How can a nanobody grip a site that mixes aromatic and charged side chains on helices with exposed backbone in a loop? That is the problem posed by this target, an alpha/beta-hydrolase family hydrolase from Bosea, or possibly one domain of it.

Target sequence: MKLRRISKRTVKPDRWAAFDSLSQPVRQALAHAAHPLDPLKLISAGSVDDALRRIARLDAAARRRVDRSE

Starting nanobody: AVQLQASGGGFVQPGGSLRLSCAASGFTFSRYTMGWFRQAPGKEREFVSAITWSRGYTYYADSVKGRFTISRDNSKNTVYLQMNSLRAEDTATYYCARLRRGRFSGFQNPSEYDVWGQGTQVTVSS

Predicted structure:
């Protein structure tokens, strides 16, 4: 990491920290998803509803990848 | 050797209670999410409950919410399932399982679990 970077975060929260930071409804939906999903992709959602829709889209995309590789 | 040993099953009348235990050995139990599944003859293995290792968040199948409670004791390397208000449809072999490392979703999917116990029979009958 260069010391002169413009102030963007260069250290991401770990995935367990990200999972633990999600609200209970979002953690519930993530736990019930069919495929392995990355909780880091959910911490930027602006609302619970946005997070839930994002989980559904990510899960569907993961299913399509599994189907193609089978 | 990595092992999970489930116990505590038995025969019980409808409305009764049982407590299942699952003793873990051969791995760092405190760093794994653990789950319970069940399978009745002729049926697919179905998710019952899971408990995360980090903050101990709990998850339940809709059919058991309010009746079953999952817990863990990291000092004993053991996960528990307290089953209350048992019904005939709860009759099954109950399996404990260890979730693969790095999984944050798919707790209901048996393929996400990489170690399985041999199961303990629960029979609910009058």
């Amino acid at each position: 990491m260069k010391l002169r970077r413009i102030s963007k975060r260069t250290v991401k929260p770990d995935r367990w920290a990200a999972f633990d930071s999600l609200s209970q409804p979002v953690r519930q939906a993530l736990a019930h998803a069919a495929h392995p999903l990355d909780p880091l992709k959910l911490i930027s959602a602006g609302s619970v509803d946005d997070a839930l829709r994002r989980i559904a889209r990510l899960d569907a995309a993961a299913r399509r990848r599994v189907d193609r590789s089978e | 050797a990595v092992q999970l040993q489930a116990s505590g099953g038995g025969f019980v009348q409808p409305g009764g209670s049982l407590r299942l235990s699952c003793a873990a050995s051969g791995f760092t139990f405190s760093r794994y999410t653990m789950g319970w599944f069940r399978q009745a003859p002729g049926k697919e293995r179905e998710f019952v409950s899971a408990i995360t290792w980090s903050r101990g968040y709990t998850y339940y199948a809709d059919s058991v919410k309010g009746r079953f409670t999952i817990s863990r004791d990291n000092s004993k390397n053991t996960v528990y399932l307290q089953m209350n208000s048992l019904r005939a449809e709860d009759t099954a072999t109950y399996y404990c399982a260890r979730l693969r490392r790095g999984r944050f979703s798919g707790f209901q999917n048996p393929s996400e679990y990489d170690v399985w116990g041999q199961g303990t029979q629960v029979t609910v009958s009058s």

All structures and binding outcomes here are computed, not measured. Numbering runs sequentially along each chain, not by an antibody scheme. Each step changes binder residues in the parent sequence, the best design so far.

## Step 1: Positions 55 and 59

In CDR2, Arg55 touches target Asp20, and Tyr59 meets target Gln28 and Ala31. Would lysine in place of Arg55, with threonine in place of Tyr59, alter binding?

Result: Yes, predicted binding is stronger, and both changes carry forward. Lys55 still touches Asp20. Thr59 keeps tyrosine's partners, hydrogen-bonds to Gln28 and reaches target His32, which loses a hydrogen bond to binder Gln108. This step cannot apportion the credit.

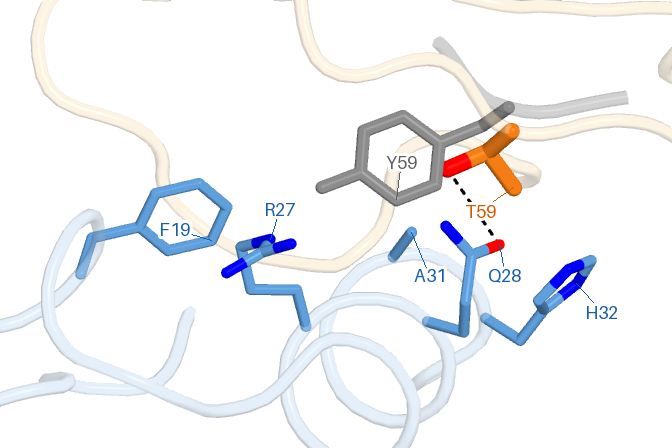
Threonine (orange) in place of Tyr59 (gray), near target Gln28, Ala31 and His32 (blue). Throughout, dashed lines are the polar contacts of just the one model drawn; the description keeps to bonds found in a majority of the models.

## Step 2: Position 105

Ser105 in CDR3 nestles against target Leu30 and Leu37 and hydrogen-bonds to the backbone of His35 and Leu37. True or false: threonine in place of Ser105 strengthens binding?

Result: False; predicted binding is far weaker. No reliable bound arrangement emerges, perhaps because the extra methyl group has no room.

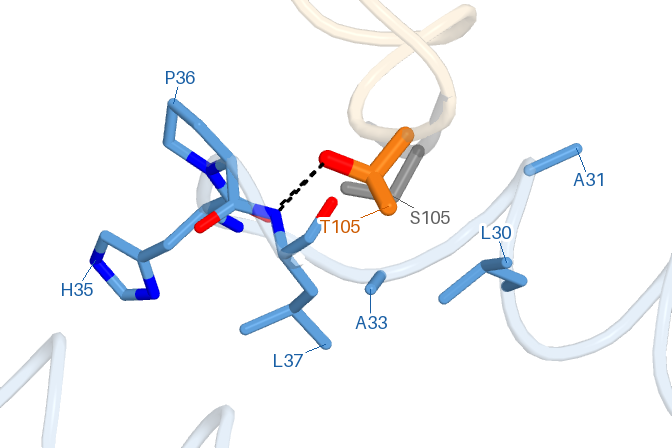
Threonine in place of Ser105, near target Leu30, His35 and Leu37.

## Step 3: Position 105

Is there any benefit from alanine in place of Ser105, removing the hydroxyl that bonds to the target backbone?

Result: No predicted benefit, no harm, so serine stays. Ala105 touches target Leu30, Pro36 and Leu37 without those bonds, and binder Gly106 loses its bond to target Ala33. Small size seems more important than the hydroxyl.

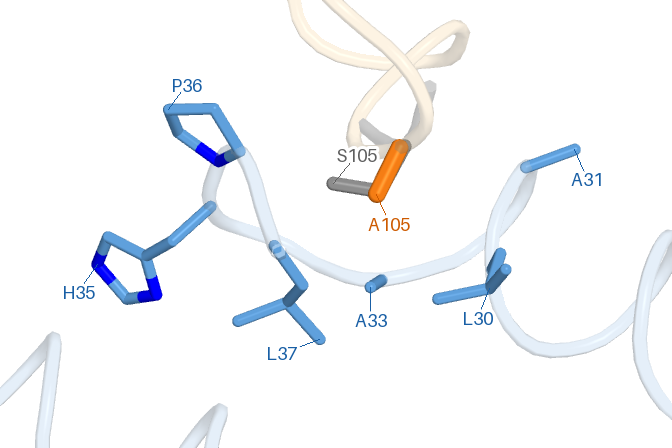
Alanine in place of Ser105, near target Leu30, Pro36 and Leu37.

## Step 4: Positions 102 and 104

In CDR3, Gly102 grazes target Arg15, while Phe104 lies against target Arg15, Trp16, Phe19 and Pro39. Would tyrosine in place of Gly102, with threonine in place of Phe104, make a difference?

Result: Yes, modelled binding weakens. Tyr102 only brushes Arg15 and Trp16. Thr104 keeps phenylalanine's neighbours but may fill the space poorly, though either change could be responsible.

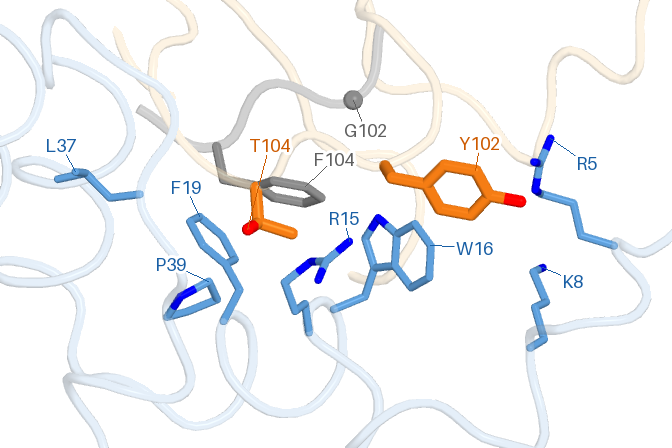
Tyrosine and threonine in place of Gly102 and Phe104, near target Arg15, Trp16 and Phe19.

## Step 5: Position 103

Arg103 in CDR3 rests on target Pro36. True or false: leucine in place of Arg103 improves binding?

Result: False; computed binding gets weaker. Leucine also touches Pro36, so the contacts do not explain the loss.

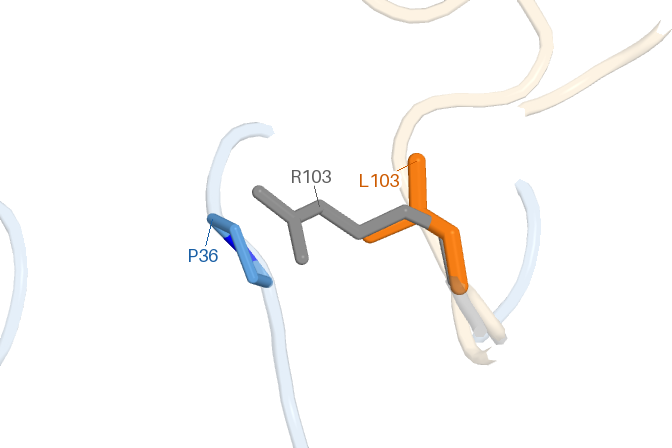
Leucine in place of Arg103, beside target Pro36.

## Step 6: Position 53

Tryptophan at CDR2 position 53 leans on target Trp16. Is anything gained from proline in place of Trp53?

Result: Yes, a predicted benefit, and proline joins the parent sequence. Pro53 still touches Trp16, now alongside binder Thr52. Binder Phe47 reaches target His32, and binder Tyr57 hydrogen-bonds to the backbone of target Gln28. The compact, rigid proline may help its neighbours settle against the target.

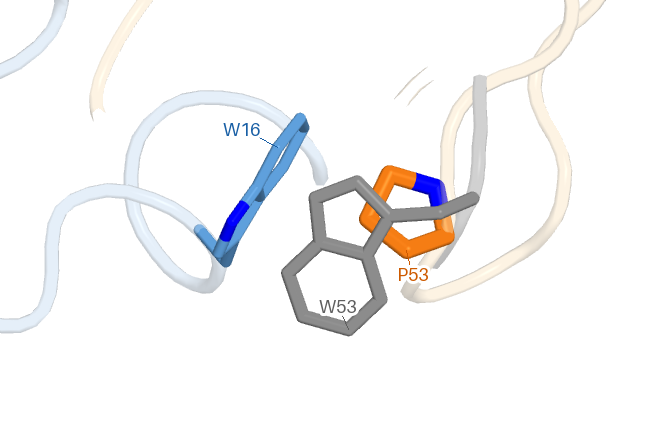
Proline in place of Trp53, beside target Trp16.

## Step 7: Position 109

Asn109 in CDR3 hardly reaches target Ala34. Would isoleucine in place of Asn109 affect binding?

Result: Yes, modelled binding strengthens, and the change is kept. Ile109 sits against Ala34, whose methyl group probably suits a nonpolar partner better than an amide.

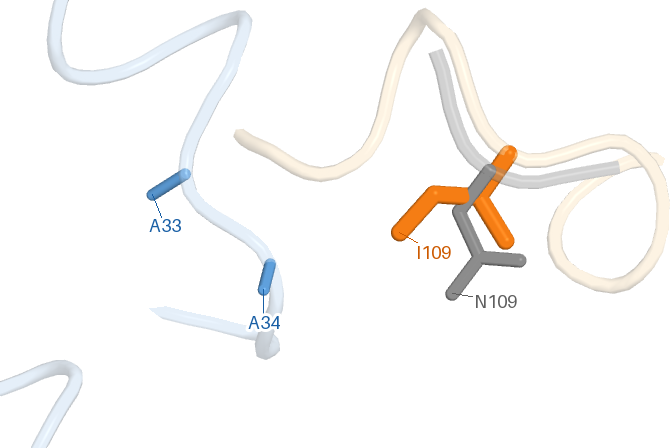
Isoleucine in place of Asn109, near target Ala33 and Ala34.

## Step 8: Position 104

Phe104 sits among target Arg15, Trp16, Phe19 and Pro39. True or false: valine in place of Phe104 tightens binding?

Result: False; predicted binding falls sharply, leaving no dependable complex to inspect. Being hydrophobic appears insufficient here, where a broad ring can span several neighbours.

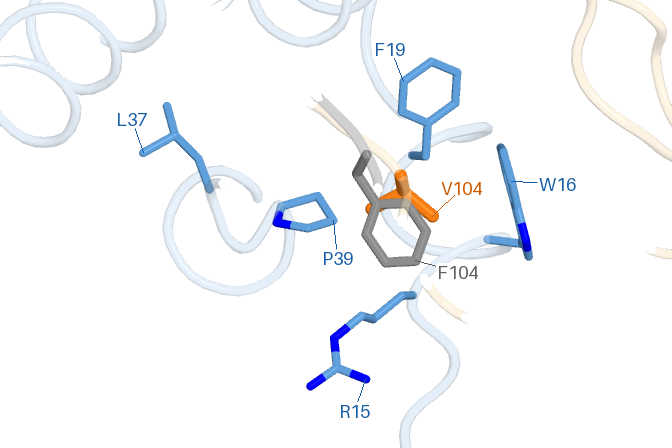
Valine in place of Phe104, near target Trp16, Phe19 and Pro39.

## Step 9: Position 55

Lys55 contacts target Asp20. Is there any advantage to alanine in place of Lys55?

Result: Neither gain nor harm is predicted, and lysine stays. Ala55 makes no steady target contact, and nearby contacts rearrange. A positive charge beside Asp20 seems dispensable.

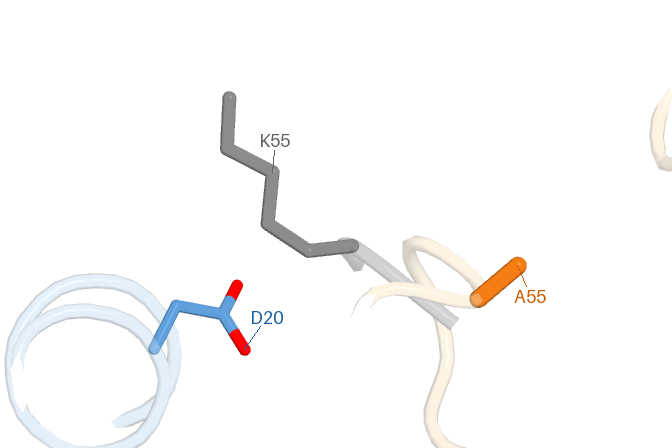
Alanine in place of Lys55, with target Asp20.

## Step 10: Position 55

Would arginine in place of Lys55, restoring the starting residue against target Asp20, change binding?

Result: No, predicted binding is essentially the same, and lysine remains. Arginine touches Asp20 too. This suggests that Thr59 supplies the gain in step 1, although the surrounding sequence now differs.

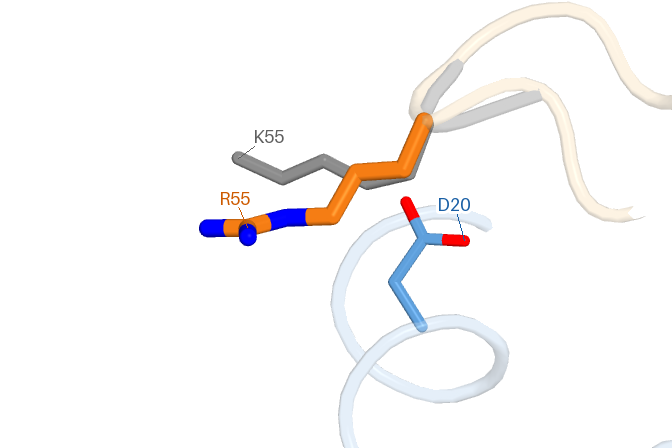
Arginine in place of Lys55, beside target Asp20.

## Step 11: Position 106

Gly106 in CDR3 forms backbone-to-backbone hydrogen bonds with target Ala31 and Ala33. True or false: methionine in place of Gly106 strengthens binding?

Result: False; computed binding is essentially unchanged, so glycine stays. Met106 preserves those bonds and adds contact with target Ala34, His35 and Pro36. The backbone pairing probably matters more than the extra surface.

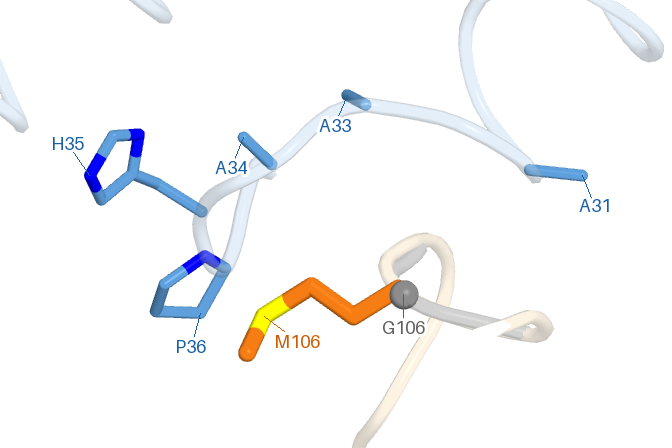
Methionine in place of Gly106, near target Ala34, His35 and Pro36, with the old binder overlaid on the new pose.

## Step 12: Positions 103 and 106

Arg103 touches target Pro36, and Gly106 pairs with the target backbone. Is there any benefit from alanine in place of Arg103 plus tryptophan in place of Gly106?

Result: None. The pair is a large predicted liability and yields no trustworthy complex. Losing arginine, adding a bulky ring, or both could be the cause.

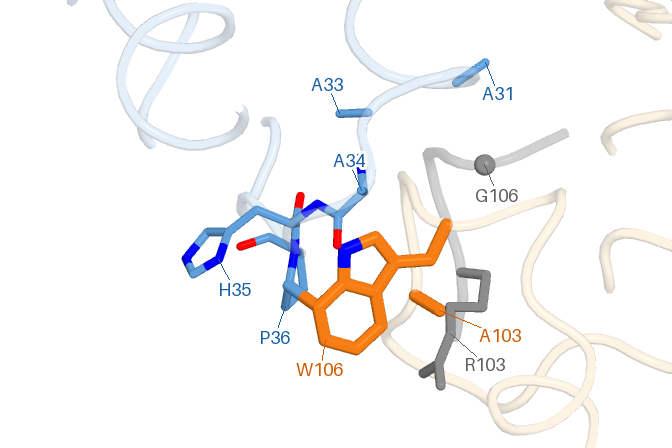
Alanine and tryptophan in place of Arg103 and Gly106, near target Ala31, Ala33 and Pro36.

## Step 13: Position 108

Gln108 in CDR3 touches target His32 and hydrogen-bonds to its backbone. Would histidine in place of Gln108 shift binding?

Result: No, modelled binding is about the same, and glutamine stays. His108 keeps the contact without the hydrogen bond, which apparently contributes little.

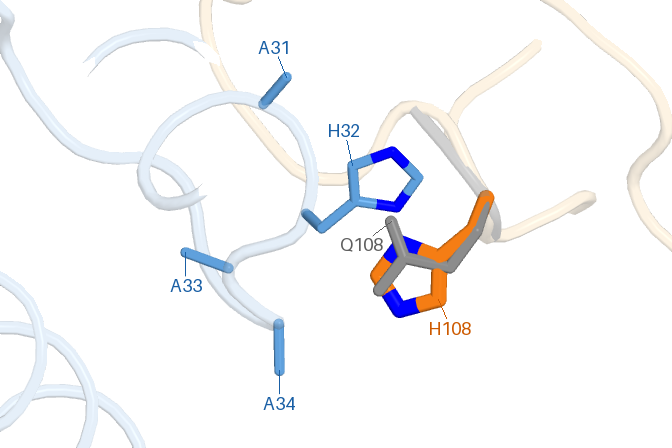
Histidine in place of Gln108, near target His32.

## Step 14: Positions 54 and 104

Ser54 in CDR2 hydrogen-bonds to target Asp20, and Phe104 contacts target Arg15, Trp16, Phe19 and Pro39. True or false: isoleucine in place of Ser54, with tyrosine in place of Phe104, improves binding?

Result: False; predicted binding holds level, and neither is kept. Ile54 trades Asp20 for Trp16, while Tyr104 retains all of phenylalanine's partners except Phe19. Another aromatic ring seems tolerable, though the changes could offset each other.

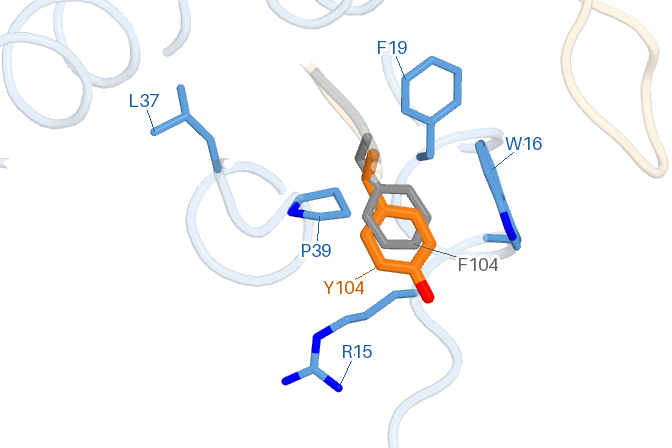
Tyrosine in place of Phe104, near target Arg15, Trp16 and Pro39.

## Step 15: Positions 59 and 107

Thr59 now touches and hydrogen-bonds to target His32. Phe107 in CDR3 rests on target Ala31, their backbones hydrogen-bonded. Is anything gained from histidine in place of Thr59 with tryptophan in place of Phe107?

Result: Nothing; the pair is a computed liability. His59 bonds to target Gln28 instead, Trp107 adds contact with target Phe19, and binder Ser54 loses its bond to target Asp20. Either change might be at fault.

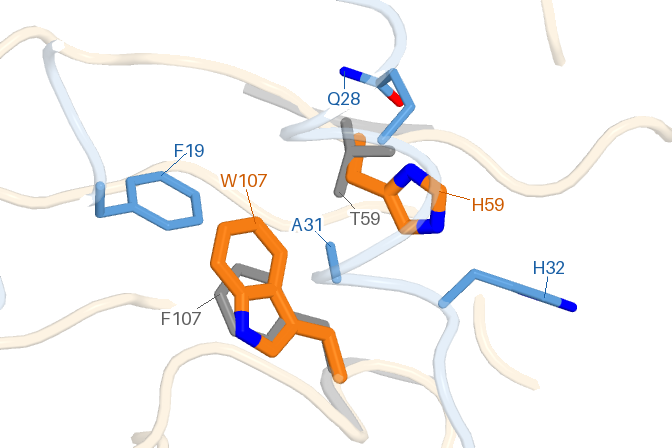
Histidine and tryptophan in place of Thr59 and Phe107, near target Phe19, Gln28 and Ala31.

## Step 16: Position 59

Would histidine in place of Thr59, the partner of target His32, alter binding on its own?

Result: No, predicted binding is much the same, and threonine stays. His59 again bonds to target Gln28 and touches Ala31, apparently an even trade. That points to Trp107 as the likely cost in step 15.

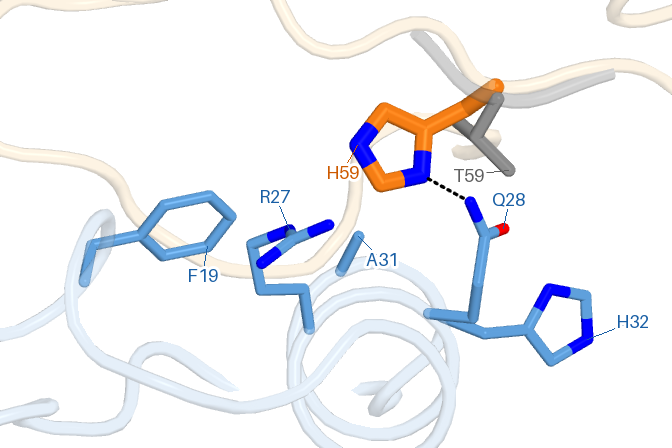
Histidine in place of Thr59, near target Gln28, Ala31 and His32.

## Step 17: Position 107

Phe107 lies against target Ala31. True or false: tyrosine in place of Phe107 strengthens binding?

Result: False; modelled binding weakens. Tyr107 keeps the Ala31 contact and backbone bond, but, as in step 15, binder Ser54 loses its bond to target Asp20 and binder Phe47 leaves target His32. A larger, more polar side chain may unsettle the interface.

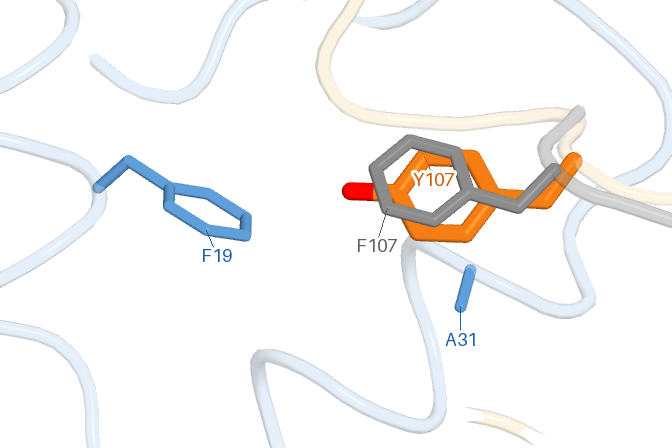
Tyrosine in place of Phe107, near target Phe19 and Ala31.

## Step 18: Position 109

Ile109 contacts target Ala34. Is there any benefit from leucine in place of Ile109?

Result: No benefit or harm is predicted, so isoleucine stays. Leucine makes the same contact, suggesting that nonpolar character matters more than branching.

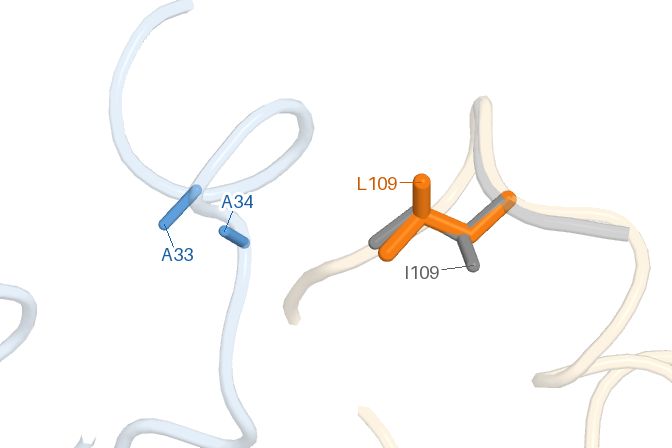
Leucine in place of Ile109, near target Ala33 and Ala34.

## Which design ranks highest?

The parent sequence from step 7, carrying Pro53, Lys55, Thr59 and Ile109, is predicted to bind far better than the start, with a confidently modelled interface.

Final nanobody: AVQLQASGGGFVQPGGSLRLSCAASGFTFSRYTMGWFRQAPGKEREFVSAITPSKGYTTYADSVKGRFTISRDNSKNTVYLQMNSLRAEDTATYYCARLRRGRFSGFQIPSEYDVWGQGTQVTVSS

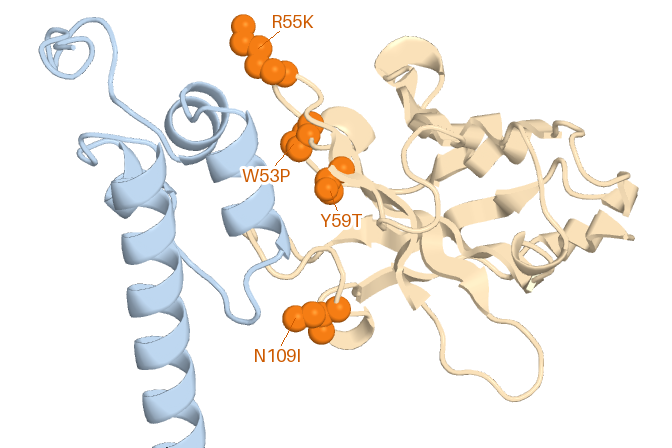
The final complex, with the target pale blue, the binder pale orange and side chains differing from the start as orange spheres.

## What does this target want from a binder?

In CDR3, the predictions favor an aromatic ring at 104 against target Arg15, Trp16, Phe19 and Pro39, and serine or alanine at 105 beside target Leu30. They also favor arginine at 103, backbone pairing from 106 and 107, phenylalanine at 107, and isoleucine or leucine at 109 against target Ala34. In CDR2, they prefer proline at 53 and threonine or histidine at 59, while 55 is permissive.

They disfavor small branched residues at binder position 104, threonine at 105, leucine at 103, tyrosine or probably tryptophan at 107, and alanine at 103 combined with tryptophan at 106.